Side-chain changes in a nanobody modelled against YlbF

Target, the Bacillota cell fate regulator YlbF (possibly one domain of it): MGYIHELAHKLAKALQASPENQTFQEARRRVKADSRAEKQLLALRSKQWELAALQAQGKTPDAEHLKALQELAAAVQANPVAREYVEAEAQLTQLWSEINRILAEALGLPVAAQGSGPGR

Starting nanobody: QVQLQESGGGLVQAGGSLRLSCAASGSNFLTQGPGWYRQAPGKEREFVAGITLFGETVYADSVKGRFTISRDNAKNTVYLQMNSLKPEDTAVYYCAVFRSFSGIVLASITTDAYYWGQGTQVTVSS

Computed backbone of the complex, before any changes:
């Protein structure tokens, strides 16, 4: 096991112990125990994936699709269990993205989580 | 550059099973939450299943309970196990990866560019 692998394991331990991960794991546990919150989150995510595919094909979601997305988002926002999951997920995602940015910059690699082209 | 290669399609009888694989290569492929889509002749490409960065799975209603998405991070590979196949599942199946996780943000579509595979044909005969 080499030096770089040892550092990677230390980083993994720090991530596991991070407040972002601990908050996310608690929020995830609460969602799994609350079928209403879980249904709301799955419906929102399914709609987001559907609409993202339309845009990726160069299509514009119509007003009905956008209204449905906003209604699903409002339902999640109104439910503390679902809302806290989305917030925790976003914070852990941000931490992960920052780590990837640091590693990518060190190797002169593009940051794949960003939009295409310079200046995004 | 992320490149996606699907495999595992074929001809199968109704009620049968197939397992699709999507192998990815590139510097950042698994940070983006992969998904499966399908397109039948003369129809729009539709969402089938996705898996988030943190392992949460999402399914279209038409496949829920029959299809299972999973991934193997060590192999940079995403799978779609398709059981109880019906003739209406006949389509070209595409693997896709989002380039951005800003689509996780509540109440918005974050639709940065996708990377698409070339597709694999699944044909379900009655």
């Amino acid at each position: 096991m080499g030096y770089i692998h040892e550092l990677a394991h230390k980083l993994a331990k720090a991530l596991q112990a991070s407040p972002e991960n601990q908050t996310f794991q608690e929020a995830r546990r609460r969602v799994k125990a609350d079928s209403r919150a879980e249904k709301q989150l799955l419906a929102l995510r399914s709609k987001q994936w559907e609409l993202a595919a339309l845009q990726a094909q160069g299509k514009t979601p119509d007003a009905e699709h956008l209204k449905a997305l906003q209604e699903l988002a409002a339902a999640v926002q109104a439910n503390p269990v679902a809302r806290e999951y989305v917030e925790a997920e976003a914070q852990l995602t941000q931490l992960w993205s920052e780590i990837n940015r640091i590693l990518a910059e060190a190797l002169g690699l593009p940051v794949a989580a960003q939009g295409s082209g310079p200046g995004r | 550059q992320v490149q996606l290669q699907e495999s595992g399609g074929g001809l199968v009888q109704a009620g049968g099973s197939l397992r699709l694989s999507c192998a990815a290569s590139g510097s950042n492929f698994l940070t983006q939450g992969p998904g499966w889509y399908r397109q039948a002749p003369g129809k729009e490409r539709e969402f089938v299943a996705g898996i988030t960065l943190f392992g949460e799975t999402v399914y279209a209603d038409s496949v829920k309970g029959r299809f299972t998405i999973s991934r193997d991070n060590a192999k940079n590979t995403v799978y779609l196990q398709m059981n109880s196949l019906k003739p209406e599942d006949t389509a070209v199946y595409y693997c896709a990866v989002f380039r951005s996780f800003s689509g996780i943000v509540l109440a918005s579509i974050t639709t940065d560019a996708y990377y698409w595979g070339q597709g694999t044909q699944v044909t379900v005969s009655s």

The site was mostly helical. In the starting model, the binder's framework and CDR3 met the target around Trp49, Ala52 and Ala56, CDR2 lay near target Phe24, Arg28 and Lys32, and CDR1 reached target Trp96. All structures and binding effects described here, however plausible, were computed and not measured.

Numbering is sequential along each chain and follows no antibody scheme. Changed residues belong to the binder, and their contact partners to the target. Each variant was built on and compared with the incumbent, the best design up to that point.

1. The first variant combined Thr31→Asn, Pro34→Ala, Glu56→Asp and Thr110→Leu. Thr31 had rested on Trp96, Pro34 had grazed Trp49, Glu56 had formed salt bridges with Arg28 and Lys32, and Thr110 had lacked a stable partner. The variant was predicted to be a better binder and became the incumbent. In a shifted pose, Asn31 hydrogen-bonded to Trp96 and Asn100, Asp56 paired with Arg28 and hydrogen-bonded to Tyr85, and Leu110 lay against Leu51, Gln55 and Pro61. Added polar bonds and nonpolar burial may both have helped.

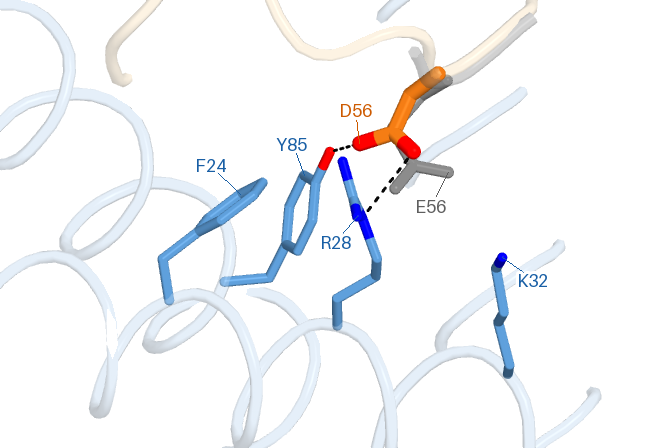
Glu56→Asp with target Phe24, Arg28, Lys32 and Tyr85; in close-ups the old side chain is gray, the new one orange and the target's residues blue. Each close-up shows one of several predicted models, with close polar atoms joined by dashes; the discussion ignores those that don't recur across predictions.

2. CDR3 received Ser100→Pro, Thr111→Ala, Ala113→Arg and Tyr114→Leu. Ser100 had brushed Thr93 and Thr111 had brushed Gln55, while the other two had no persistent contact in the incumbent. With these changes, predicted affinity rose, and they were carried forward. The pose moved again, placing Pro100 against Thr93 and Leu114 over Ala52 and Ala56, with Ala111 and Arg113 unengaged. Leucine plausibly suited the small nonpolar alanines, and proline may have stiffened the loop.

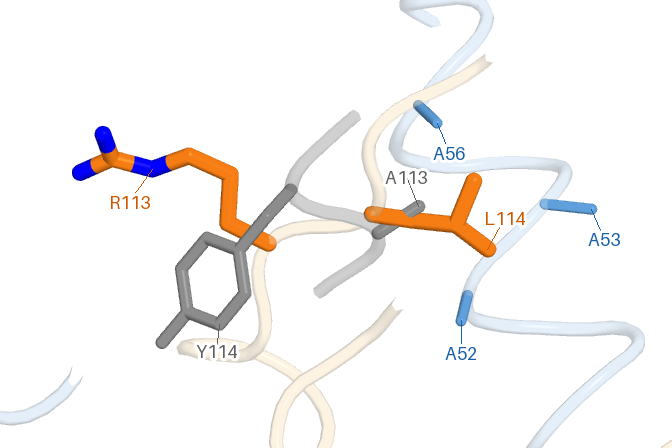
Tyr114→Leu and Ala113→Arg with target Ala52, Ala53 and Ala56, the old binder laid onto the new pose.

3. Gly33→His in CDR1 was paired with Val105→Gly in CDR3. Neither original residue had held a steady contact. Per the model, the pair probably boosted affinity, and both were retained. His33 packed against Trp49, Gly105 grazed Gln48 and Leu69, and the backbone of binder Gly103 gained a hydrogen bond to Gln48. The histidine ring may have covered more of the tryptophan while glycine let the loop settle.

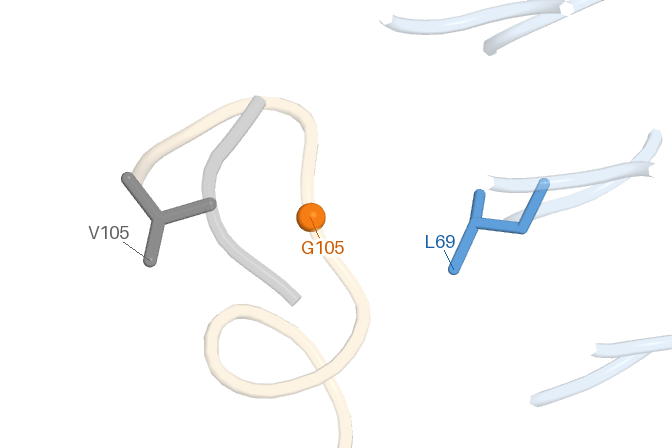
Val105→Gly with target Leu69.

4. Ile51→Lys, Gly103→Thr, Ile104→Val and Leu114→Arg came together. Ile51 had skimmed Trp49, the Gly103 backbone had bonded to Arg45 and Gln48, Ile104 had sat among Leu44, Ala73, Gln77 and Val86, and Leu114 had covered Ala52 and Ala56. This variant was expected to bind less avidly than the incumbent and was dropped. Thr103 lost the Gln48 bond, Val104 lost Val86, and Arg114 lost Ala52. Placing charge at two formerly nonpolar positions may also have been costly.

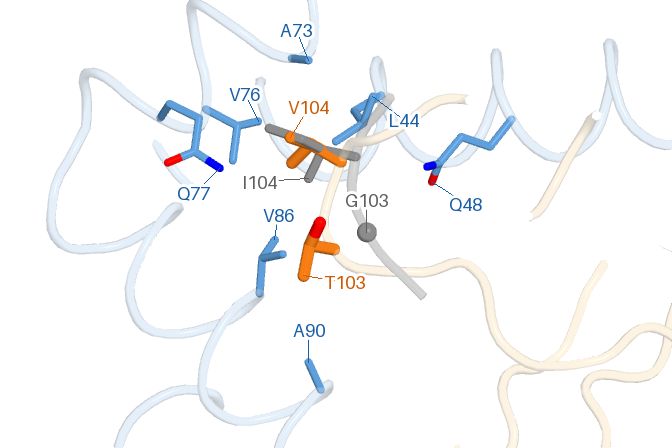
Ile104→Val and Gly103→Thr with target Leu44, Gln48, Ala73, Gln77 and Val86.

5. The changes were Asn31→Ile, Gly35→Tyr, Gly50→Ala and Ser108→His. Asn31 had hydrogen-bonded to Trp96 and Asn100, and Ser108 to Gln48; both glycines had lain at the edge of Trp49. The variant was predicted to bind far more weakly and was set aside. No reliable pose emerged, so contacts could not explain the result. Crowding near Trp49 and the loss of the Asn31 amide were possible causes.

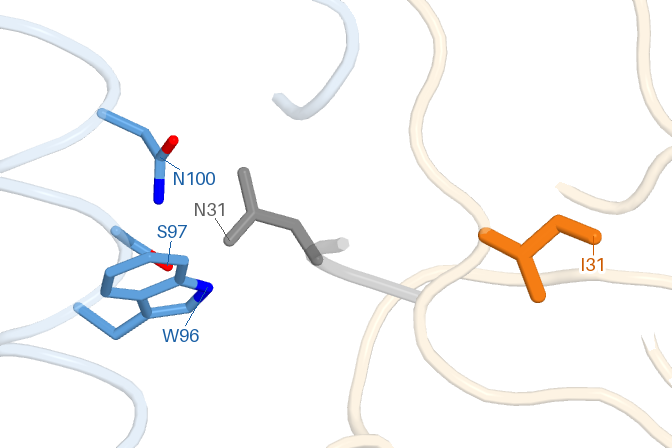
Asn31→Ile with target Trp96, Ser97 and Asn100, the variant laid onto the earlier design's pose.

6. This variant carried Asn31→Tyr, Phe54→Ser, Ser108→Arg and Leu114→Tyr. Phe54 had nestled among Phe24, Glu89, Leu92 and Thr93, and the others had touched Trp96 and Asn100, Gln48, and the alanine pair, respectively. It was modelled as a much worse binder, and the incumbent stood. In an altered pose, Tyr31 leaned on Thr93 and Trp96 without hydrogen bonds, Ser54 reached only Phe24 and Arg28, and Arg108 found no partner. Tyr114's new bond to the Gln48 backbone apparently could not offset these losses.

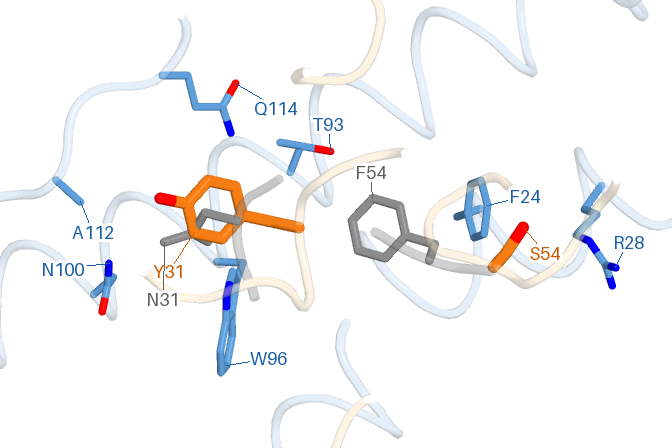
Phe54→Ser and Asn31→Tyr with target Phe24, Arg28, Thr93, Trp96 and Asn100.

7. Leu30→Ile, Phe101→Leu, Ser108→Ala and Asp112→Ser were introduced. The Leu30 backbone had bonded to Trp96, Phe101 had lain on Gln48 and Trp49, Ser108 had bonded to Gln48, and Asp112 had been free. Predicted affinity held about level, so the incumbent remained. Ile30 kept the backbone bond and packed on Trp96, whereas Leu101 lost Trp49 and Ala108 lost Gln48. Small gains may have balanced the losses, and the Ser108 bond appeared dispensable.

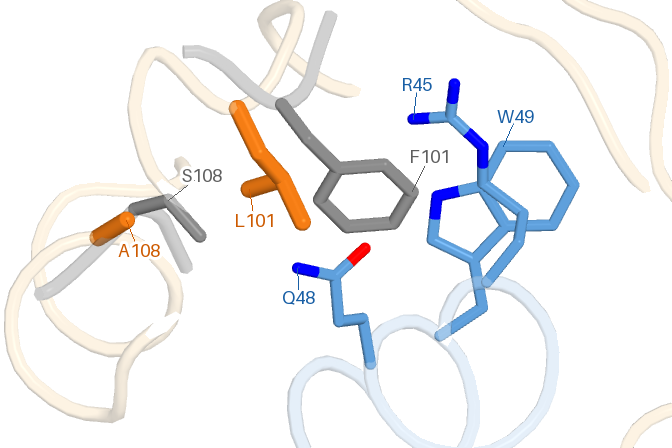
Phe101→Leu and Ser108→Ala with target Arg45, Gln48 and Trp49.

8. Phe98→Leu was made alone, at a CDR3 position that had packed against Trp49. According to the model, it probably raised affinity, and the variant became the incumbent. Leu98 still met Trp49, while binder Val58 lost that contact and binder Gly103 lost its bond to Arg45. The contacts did not explain the gain, though a smaller side chain may have fitted better beside the tryptophan.

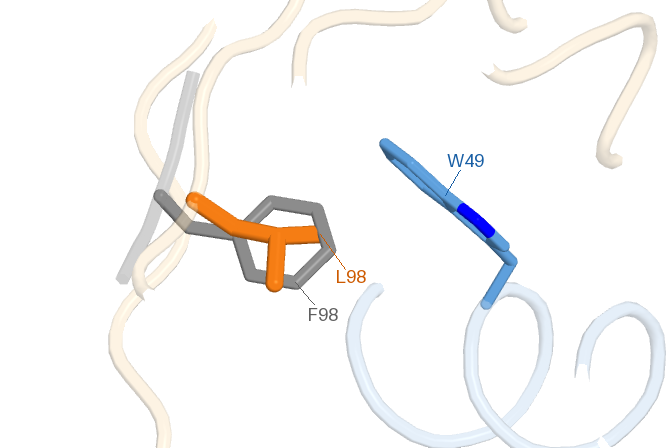
Phe98→Leu with target Trp49.

9. Asn28→Pro accompanied Phe101→Leu. Asn28 had only brushed Pro118, and Phe101 had rested on Gln48 and Trp49. The variant was expected to bind less avidly and was not kept. Pro28 had no lasting partner, Leu101 merely grazed Arg45 and Gln48, and binder Asp56 lost its salt bridge to Lys32. Because Leu101 had been tolerated in variant 7, the cost may have come from proline constraining CDR1, or from losing the ring once position 98 was also leucine.

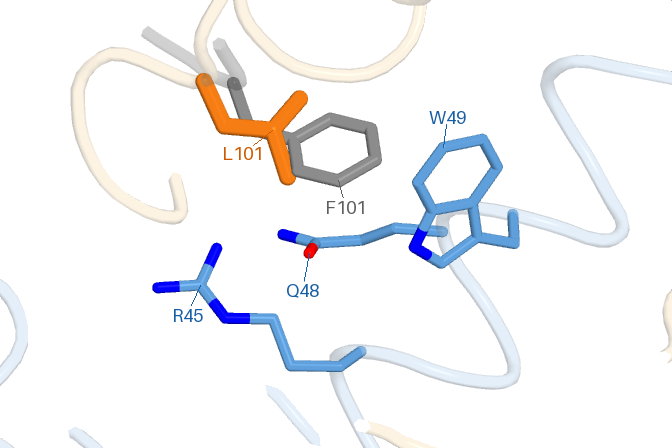
Phe101→Leu with target Arg45, Gln48 and Trp49.

10. Arg99→Lys was combined with Ile104→Val. Arg99 had touched Gly115, and Ile104 had occupied the patch formed by Leu44, Ala73, Gln77 and Val86. The model suggested about equally tight binding, and the incumbent stayed. Lys99 let go of Gly115, but Val104 preserved the isoleucine's contacts. The patch seemed to accept either branched side chain, which made valine an unlikely sole cause of the decline in variant 4.

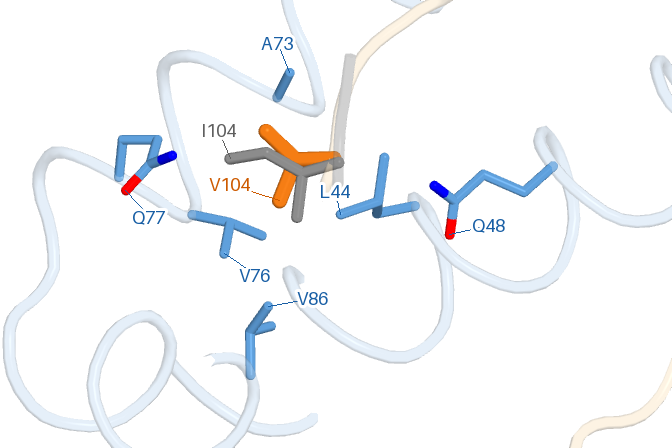
Ile104→Val with target Leu44, Gln48, Ala73, Val76, Gln77 and Val86.

11. Gly55→Gln altered a CDR2 residue that had made no regular contact. The variant was predicted to be about as good a binder as the incumbent, which it did not replace. Gln55 only skimmed Arg28, suggesting a peripheral position with room for a side chain.

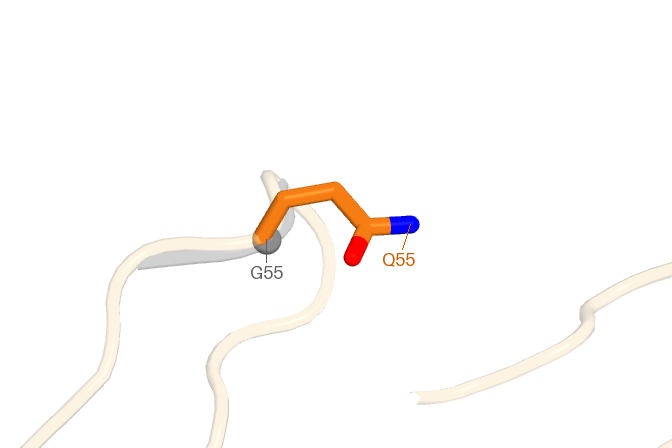
Gly55→Gln, with no target residue near enough to be drawn.

12. Asn28→Pro, Ala34→Met, Arg99→Lys and Phe101→Leu were made together. Asn28 and Ala34 had lightly touched Pro118 and Trp49, respectively; Arg99 had met Gly115, and Phe101 both Gln48 and Trp49. Computed affinity fell, and the changes were discarded. The pose shifted, Met34 added little, Leu101 lost Trp49, and binder Gly103 lost its bond to Gln48. The result echoed variant 9 and again implicated Pro28, Leu101 or both.

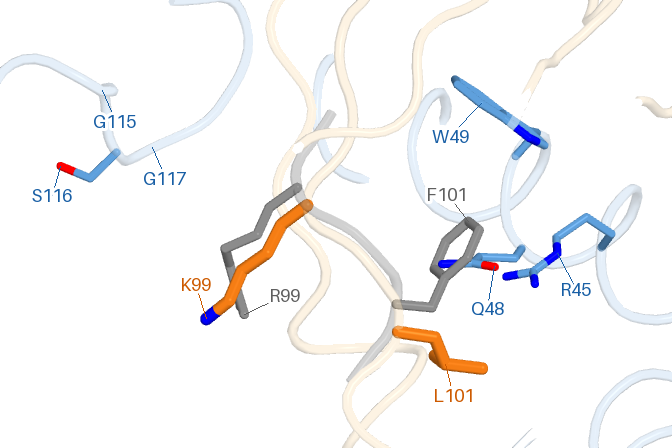
Phe101→Leu and Arg99→Lys with target Arg45, Gln48, Trp49 and Gly115.

13. The changes were Asn28→Arg, Phe29→Tyr, Gly50→Glu and Arg99→Lys. Asn28 had grazed Pro118, Phe29 had been unengaged, Gly50 had bordered Trp49, and Arg99 had touched Gly115. Per the model, the set probably lowered affinity sharply, and it was abandoned. Glu50 formed a salt bridge with Arg45 and Lys99 bonded to Ala113 and Gln114, but the pose moved and CDR1 lost hydrogen bonds to Trp96 and Asn100. A side chain wedged beside Trp49 may have displaced the binder, consistent with Ala50 in variant 5.

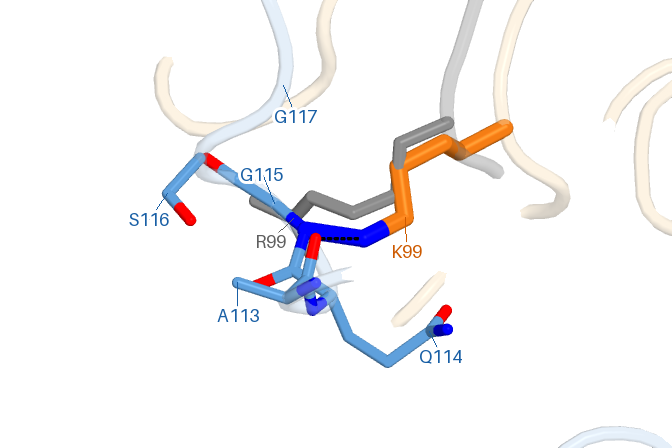
Arg99→Lys with target Ala113, Gln114, Gly115, Ser116 and Gly117.

14. Leu30→Ile was tested alone. Leu30 had packed on Trp96 and hydrogen-bonded to it through the backbone. The variant was expected to bind about as avidly as the incumbent, which was retained. Ile30 reproduced both interactions, as seemed reasonable for an isomer making a main-chain bond.

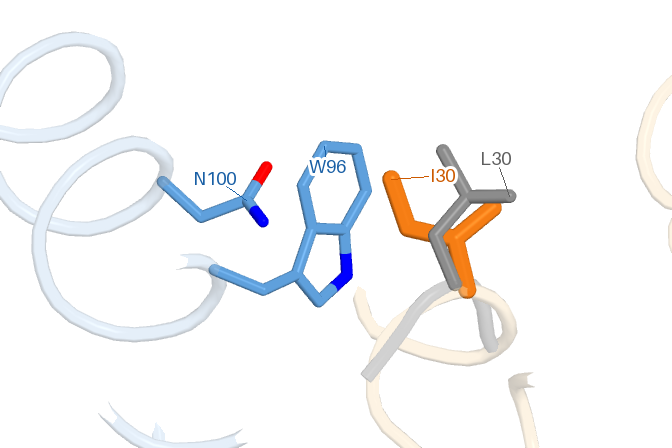
Leu30→Ile with target Trp96 and Asn100.

15. Phe29→Tyr added a hydroxyl to a CDR1 residue that had lacked a steady partner. Binding was predicted to be roughly as tight, and the change was not adopted. Tyr29 also stayed unengaged, although binder Leu30 no longer packed on Trp96. The tyrosine was therefore unlikely by itself to explain variant 13.

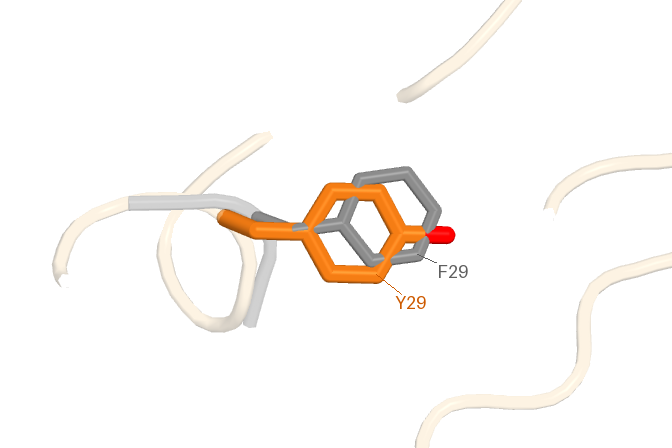
Phe29→Tyr, with no target residue within drawing range.

The best design overall was variant 8, which accumulated the changes of variants 1, 2, 3 and 8. It had a confidently modelled interface and was predicted to bind far better than the starting nanobody.

Final sequence: QVQLQESGGGLVQAGGSLRLSCAASGSNFLNQHAGWYRQAPGKEREFVAGITLFGDTVYADSVKGRFTISRDNAKNTVYLQMNSLKPEDTAVYYCAVLRPFSGIGLASILADRLYWGQGTQVTVSS

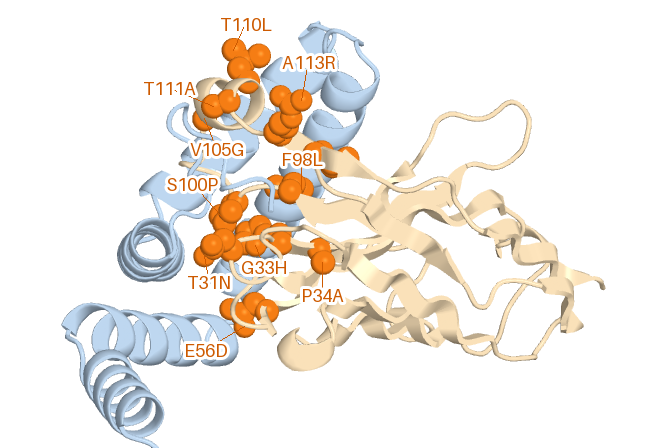
The whole final complex, with the target pale blue, the binder pale orange and side chains that differ from the start as orange spheres.

The predictions favored surrounding target Trp49 with rings and nonpolar side chains: binder His33, Tyr37, Phe47, Leu98 and Phe101. Leucine outperformed phenylalanine at position 98, the only gain traced to a single change. Elsewhere they favored binder Phe54 against target Phe24 and Leu92, isoleucine or valine at 104 against Leu44 and Val86, and leucine at 114 over Ala52 and Ala56. The favored polar anchors were binder Asn31 at Trp96 and Asn100, an acid at 56 facing Arg28 and Lys32, and the Gly103 backbone at Gln48. Binder positions 29, 30, 55 and 99 tolerated the substitutions tried.

The predictions disfavored variants that enlarged binder Gly50, replaced Asn31 with a hydrophobic residue, shrank Phe54, put charge at 51 and 114, or combined Pro28 with Leu101. Each of these warnings rested on changes made in groups, so none established the cost of a single residue.